Scientist: The most distinctive residue of this site is the methionine that begins the target chain. The target is a dUTP diphosphatase from Alphaproteobacteria, and the binder is a 67-residue minibinder.

Target: MDVVAAEELDLQPGQRHAVATGFRVAIPEGYEIQVRPRSGLALKHGITVPNTPGTIDSDYRGELKILLINHGSEPFPIRRGERIAQLVPAAVAVARFEEVTELCETERGHGGFGSTGGHAAL

Starting design: QDRTPYLSLRPDDDGNFLFTFSSYDPDRDEWVSFELIFDPATEEWLNGDFDAIGVDDDGRFFLPAKR

Predicted complex (target, then binder):
């Protein structure tokens, strides 16, 4: 599901901005909402979502803001009602921990969690 | 932020995600809510012909027209 901007600005080349959405989030323990870039914006304009905070934890109650950065060479207009990012709900992985080599090839060893859980517990 | 709209998330019994969108309706002096269901296996929304969500100038959720 796409989310639309609740503010307006021109995002300059190299500029980053946390774009207001106008709503707060309440997420139960064990779940998260991921903020993903829209492929059309990344492909045509170099607009991406830098990774933080791309994940909203269960303790956060503030407004959801979409961090965008313009890696392009031209100003990008952000206008109210314009689609700026994609929201994807997910369960926080209890661990896709496997003893096989697939763990090495998948960064889902977690956003570090599964691997960290295996390592950091030591 | 007594009247800031909010989204709440919970799992349902079928392994889907239930999104509840709550906003204050000043015409009724009450909070109103609607719900959408997301299927994580297909990454599709099961109960609407929509693909976006927004908040208008009055602080209410709206579903932009599909394009």
């Amino acid at each position: 599901m796409d989310v639309v901007a609740a503010e307006e600005l021109d995002l300059q080349p190299g500029q980053r901005h946390a774009v207001a959405t106008g709503f707060r989030v309440a997420i139960p323990e064990g779940y998260e909402i991921q903020v993903r870039p829209r492929s059309g914006l990344a492909l045509k304009h170099g607009i991406t979502v830098p990774n933080t905070p791309g994940t909203i934890d269960s303790d956060y109650r503030g407004e959801l803001k979409i961090l965008l950065i313009n890696h392009g060479s031209e100003p990008f207009p952000i206008r109210r009602g314009e689609r700026i990012a994609q929201l994807v709900p997910a369960a926080v992985a209890v661990a896709r921990f496997e003893e096989v080599t697939e763990l090495c090839e998948t960064e889902r060893g977690h956003g570090g969690f599964g691997s960290t859980g295996g390592h950091a517990a030591l | 932020q007594d009247r800031t709209p909010y989204l709440s998330l919970r799992p349902d019994d079928d392994g889907n995600f239930l999104f509840t969108f709550s906003s204050y309706d000043p015409d009724r002096d009450e909070w109103v809510s609607f719900e959408l269901i997301f299927d994580p296996a297909t990454e599709e929304w099961l109960n609407g012909d929509f693909d976006a969500i927004g908040v208008d100038d009055d602080g209410r959720f709206f579903l932009p027209a599909k394009r």

How do they meet?

Colleague: Every structure and binding outcome here is a model's prediction, with no experiment behind it. The binder's first strand pairs backbone to backbone with target Arg24 and Ala26, and its fifth with Asp2 and Val4. Its hydrophobic side chains cover target Met1, Phe23, Tyr31 and Pro89. The start is our working design until a variant beats it.

Scientist: Is F19V/F50R/V55M predicted to improve on it?

Colleague: No, it is roughly equal. Binder positions 19 and 50 largely let go of target Met1, but binder Leu36 now reaches it, which may compensate. Met55 covers target Gly22 and Phe23 as valine does.

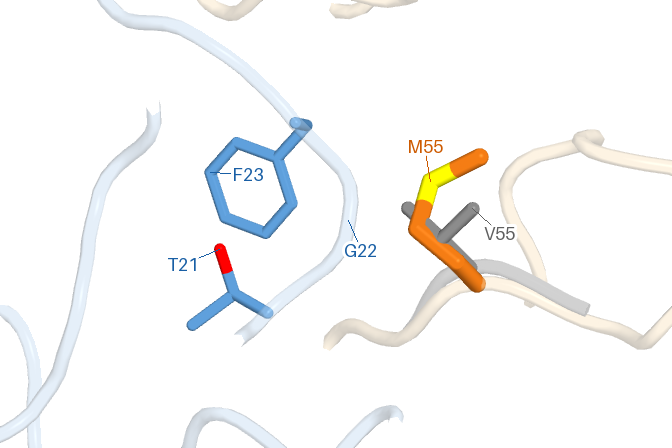
V55M beside target Thr21, Gly22 and Phe23, with the old side chain gray, the new one orange and the target's residues blue. These views use one predicted model apiece and draw its polar contacts as dashes; the discussion ignores those that don't recur across predictions.

Scientist: Would G54M/V55T/R67Y outcompete the working design?

Colleague: No, it is predicted to lose. Met54 rests on target Val4, but Thr55 leaves Gly22 and Phe23, and Tyr67 finds no steady partner. Backbone hydrogen bonds to target Val4 and Arg83 also go. Polar threonine may suit that greasy patch poorly, though the other changes could share the blame.

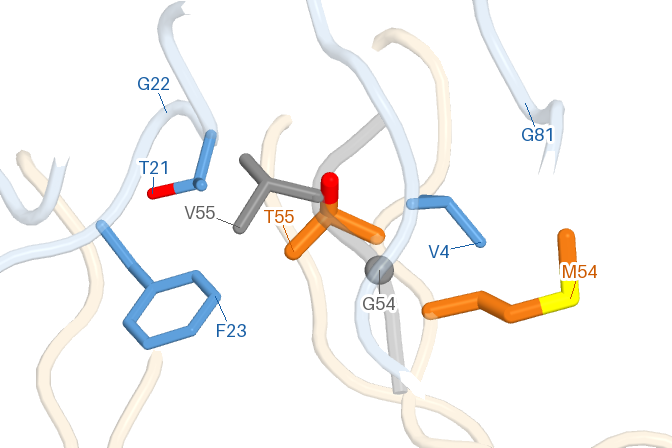
V55T and G54M with target Val4, Gly22 and Phe23.

Scientist: What is the expected outcome of F21Y/F62Y?

Colleague: Likely comparable binding. With hydroxyls added, the binder's rings only graze target Met1 and Val4, respectively. New packing elsewhere, including binder Phe19 against target Ile33, may offset that.

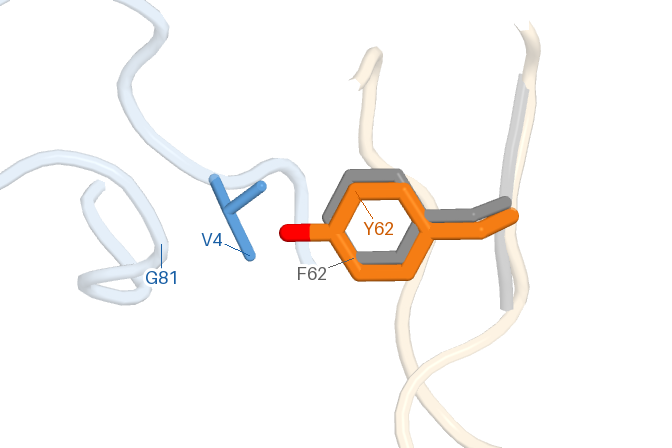
F62Y near target Val4 and Gly81.

Scientist: Does Q1E/D51E/D57E help or harm binding?

Colleague: Neither, by prediction. Binder position 1 has no steady contact either way, and Glu57 preserves the salt bridge to target Arg80. Glu51 keeps the backbone bond to target Asp2 but drops the bridge to Arg83, which therefore seems dispensable.

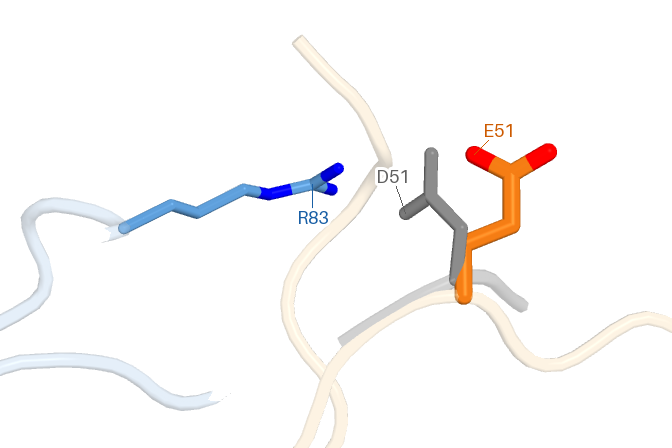
D51E beside target Arg83.

Scientist: Does E43Q/K66A impair binding?

Colleague: No, predicted binding stays intact. Neutral Gln43 gives up the salt bridge to target Arg36, and binder position 66 only brushes Arg83 before and after. Exposed charge pairs often add little, since water competes for both partners.

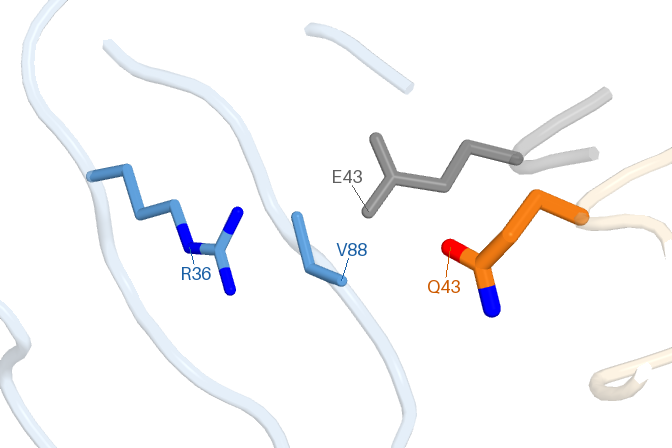
E43Q with target Arg36 and Val88.

Scientist: Is L9N/F50H/V55I a gain or a loss?

Colleague: A predicted loss. Asn9 trades leucine's packing on target Pro28 and Pro89, and its backbone bond to Ala26, for a hydrogen bond to Glu29. His50 leaves target Met1, while Ile55 keeps valine's contacts. The binder shifts, and its Thr4 and Pro5 come off target Arg24. Losing a hydrophobic anchor at 9 is a plausible cause.

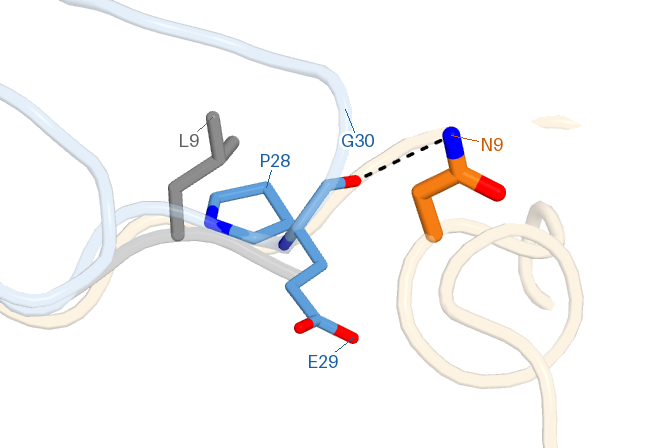
L9N near target Pro28, Glu29 and Gly30, with the old binder laid onto the new pose.

Scientist: Is Y6D/L7Y predicted to be an improvement?

Colleague: No, a step backward. Asp6 loses tyrosine's packing on target Arg24. Tyr7 touches Ala26 but lacks leucine's contact with Phe23 and its backbone bonds to Arg24 and Ala26. The binder shifts here too, suggesting that this strand pairing holds it in register.

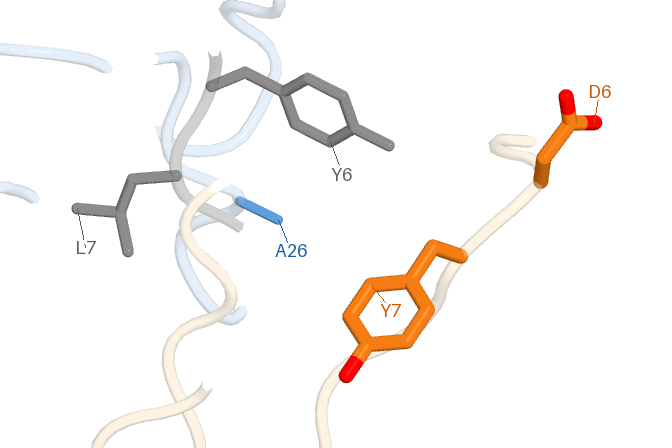
L7Y and Y6D near target Ala26, with the old binder laid onto the new pose.

Scientist: Would Y6E/L9W/D57Y outcompete the working design?

Colleague: Probably not; they are predicted to be evenly matched. Glu6 packs against target Arg24 and adds a salt bridge, while Tyr57 loses its bridge to Arg80 but still leans on it. Trp9 gives up the Ala26 backbone bond yet spreads over target Ile27, Pro28, Ile33 and Pro89, so hydrophobic bulk seems tolerated there.

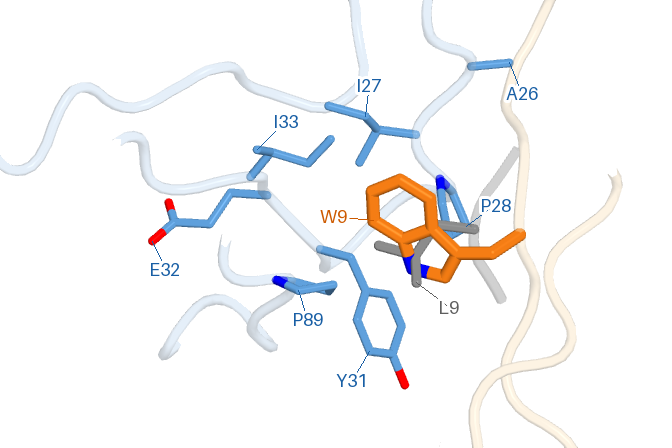
L9W among target Ile27, Pro28, Ile33 and Pro89.

Scientist: What is the expected outcome of I53F/P64L?

Colleague: Likely improved binding, and this becomes the working design. In the fifth strand, Phe53 keeps isoleucine's backbone bonds and contact with target Met1, and exchanges Val3 for Phe23 and Leu87. Leu64 packs on target Arg83, which proline hardly reaches. Either could help by burying more hydrophobic surface.

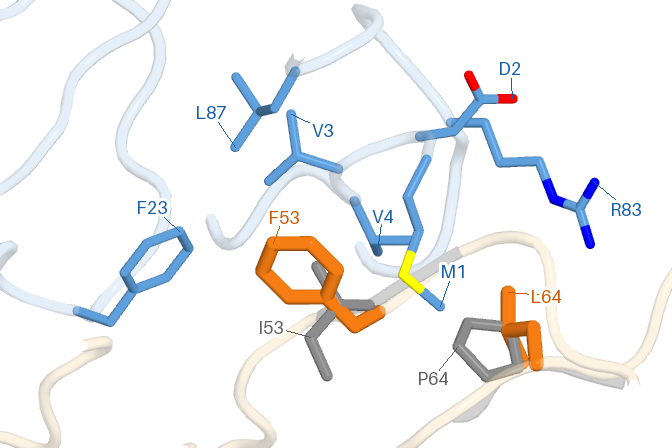
I53F and P64L with target Met1, Phe23, Arg83 and Leu87.

Scientist: Does W45Y/V55I/L64R help or harm?

Colleague: Neither, in the predictions. Tyr45 still covers target Met1, and Ile55 still covers Gly22 and Phe23. Arg64 replaces leucine's packing with a hydrogen bond to the target's Gly81 backbone, but brings positive charge close to Arg83. These effects may cancel.

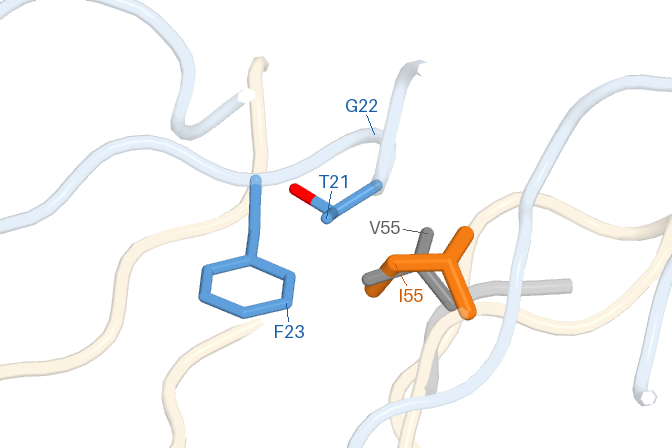
V55I beside target Thr21, Gly22 and Phe23.

Scientist: Does P11L/A52W/V55W impair binding?

Colleague: Yes, predicted binding is severely impaired, and no reliable complex emerges. In the working design, Pro11 lies on target Tyr31, Ala52 on Asp2 and Arg83, and Val55 on Gly22 and Phe23. Two tryptophans may overcrowd the fifth strand, but there are no contacts to confirm it.

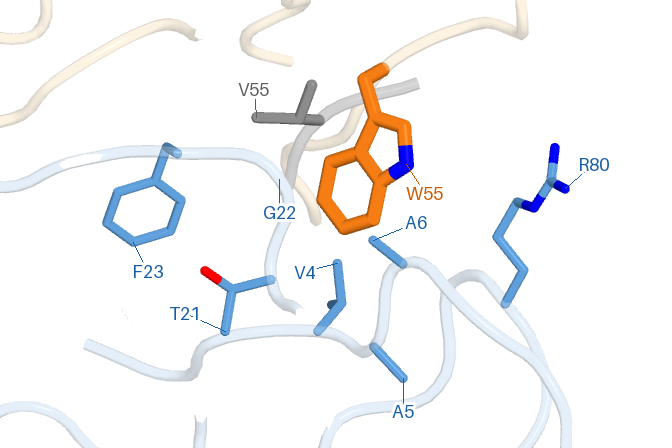
V55W with target Val4, Gly22, Phe23 and Arg80.

Scientist: Is W45F/A52G/R67Q a gain or a loss?

Colleague: A predicted gain, so all three changes carry forward. Phe45 stays on target Met1, now joined by binder Phe19 and Phe38, while Gly52 sheds most of alanine's contact. Gln67 still packs on target Arg83, without arginine's like charge, and hydrogen-bonds to Arg38. Relieved repulsion and rearranged packing could both contribute.

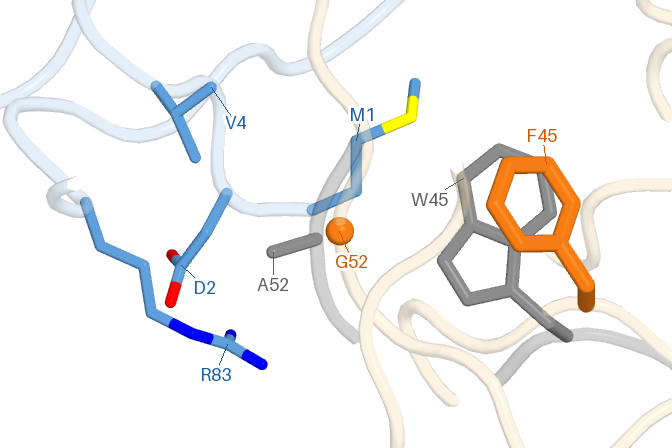
A52G and W45F with target Met1, Asp2 and Arg83.

Scientist: Is S8A/F50Y predicted to be an improvement?

Colleague: No, about level, so neither is kept. Binder position 8 only skims target Ala26 either way, and position 50 now has no steady target contact with either ring.

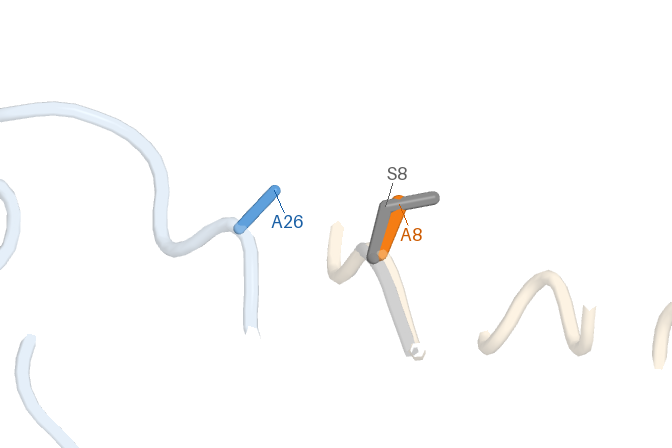
S8A beside target Ala26.

Scientist: Would F53L/L64F outcompete the working design?

Colleague: No, it is expected to lose. Leu53 holds target Met1 and Phe23 but falls short of Leu87. Phe64 covers target Val4 and Arg83 as leucine does, yet binder Ala65 and Gln67 lose their hold on Arg83. The cost could come from less bulk at 53 or more at 64.

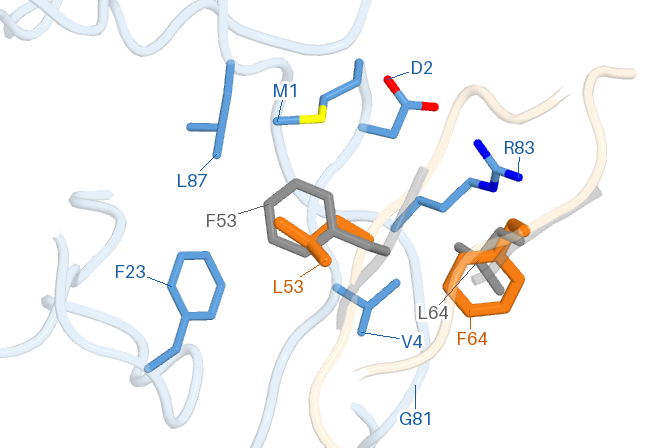
F53L and L64F with target Met1, Val4, Phe23, Arg83 and Leu87.

Scientist: What is the expected outcome of L7K/F19Q/F62G?

Colleague: Binding is likely to be much weaker, with no dependable placement on the target. The changes remove hydrophobic side chains that cover target Phe23 (Leu7), Met1 and Pro89 (Phe19), and Val4 (Phe62). Stripping all three probably leaves too little to bury, and might unsettle the binder's fold.

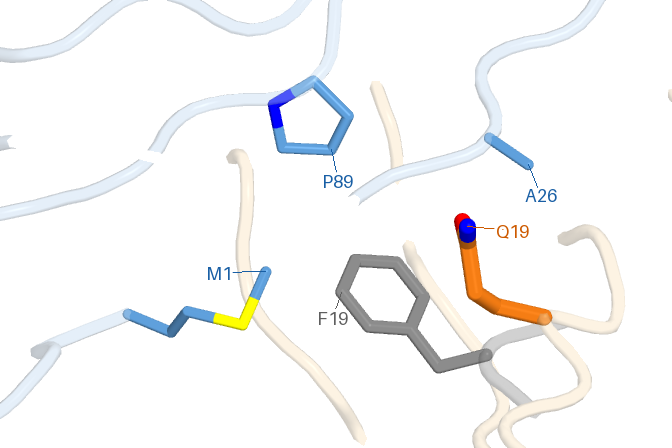
F19Q near target Met1, Ala26 and Pro89, with the variant laid onto the earlier design's pose.

Scientist: Does L7V/S8A/F38W help or harm?

Colleague: It is predicted to help, and becomes the working design. Val7 keeps leucine's packing on target Phe23 and its backbone bonds, Ala8 still skims Ala26, and Trp38 holds Met1 but leaves Pro89. Binder Phe53 even loses Leu87 and its backbone bond to Val4, so the contacts don't explain the gain. Valine's preference for strands might play a part.

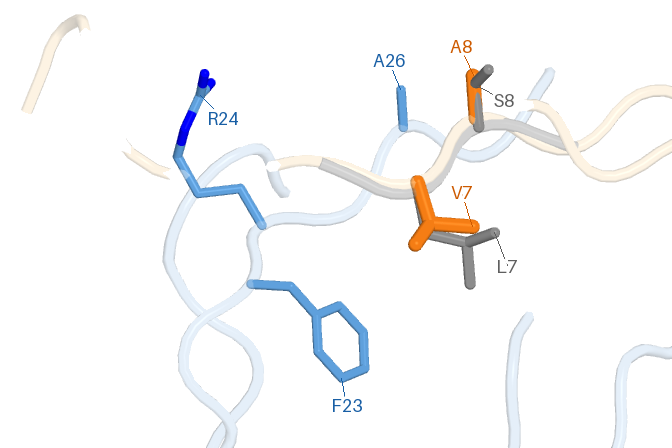
L7V and S8A with target Phe23, Arg24 and Ala26.

Scientist: Which design is best overall?

Colleague: That one, carrying L7V/S8A/F38W/W45F/A52G/I53F/P64L/R67Q. It is predicted to bind far better than the start, with a confidently modelled interface.

Final design: QDRTPYVALRPDDDGNFLFTFSSYDPDRDEWVSFELIWDPATEEFLNGDFDGFGVDDDGRFFLLAKQ

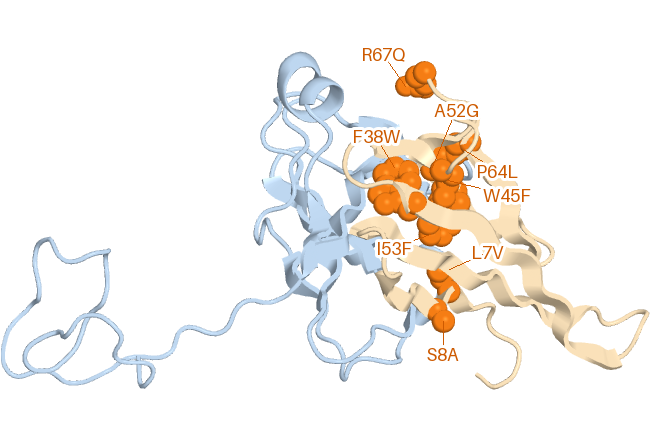
The whole final complex, target pale blue and binder pale orange, with side chains that differ from the start as orange spheres.

Scientist: What does this target want from a binder?

Colleague: The predictions favor two paired strands with hydrophobic packing between them. Binder positions 5, 7 and 9 bond to the backbone of target Arg24 and Ala26, and 51 and 53 to Asp2. Aromatics at 19, 38, 45 and 53 surround target Met1, with Phe53 also reaching Phe23. Modest hydrophobic side chains suit 7 and 55, against Phe23, and position 9 suits a hydrophobic one near Pro28. Binder Pro11 and Phe17 cover target Tyr31, and Phe62 covers Val4. Beside target Arg83, the favored combination is glycine at 52, leucine at 64 and neutral glutamine at 67, while individual salt bridges seem to matter little.

Since the changes come in groups, the cautions are inferences: avoid polar replacements at 7, 9, 19 and 55, stripping the ring from 62, tryptophans together at 52 and 55, and anything that unpairs the first strand.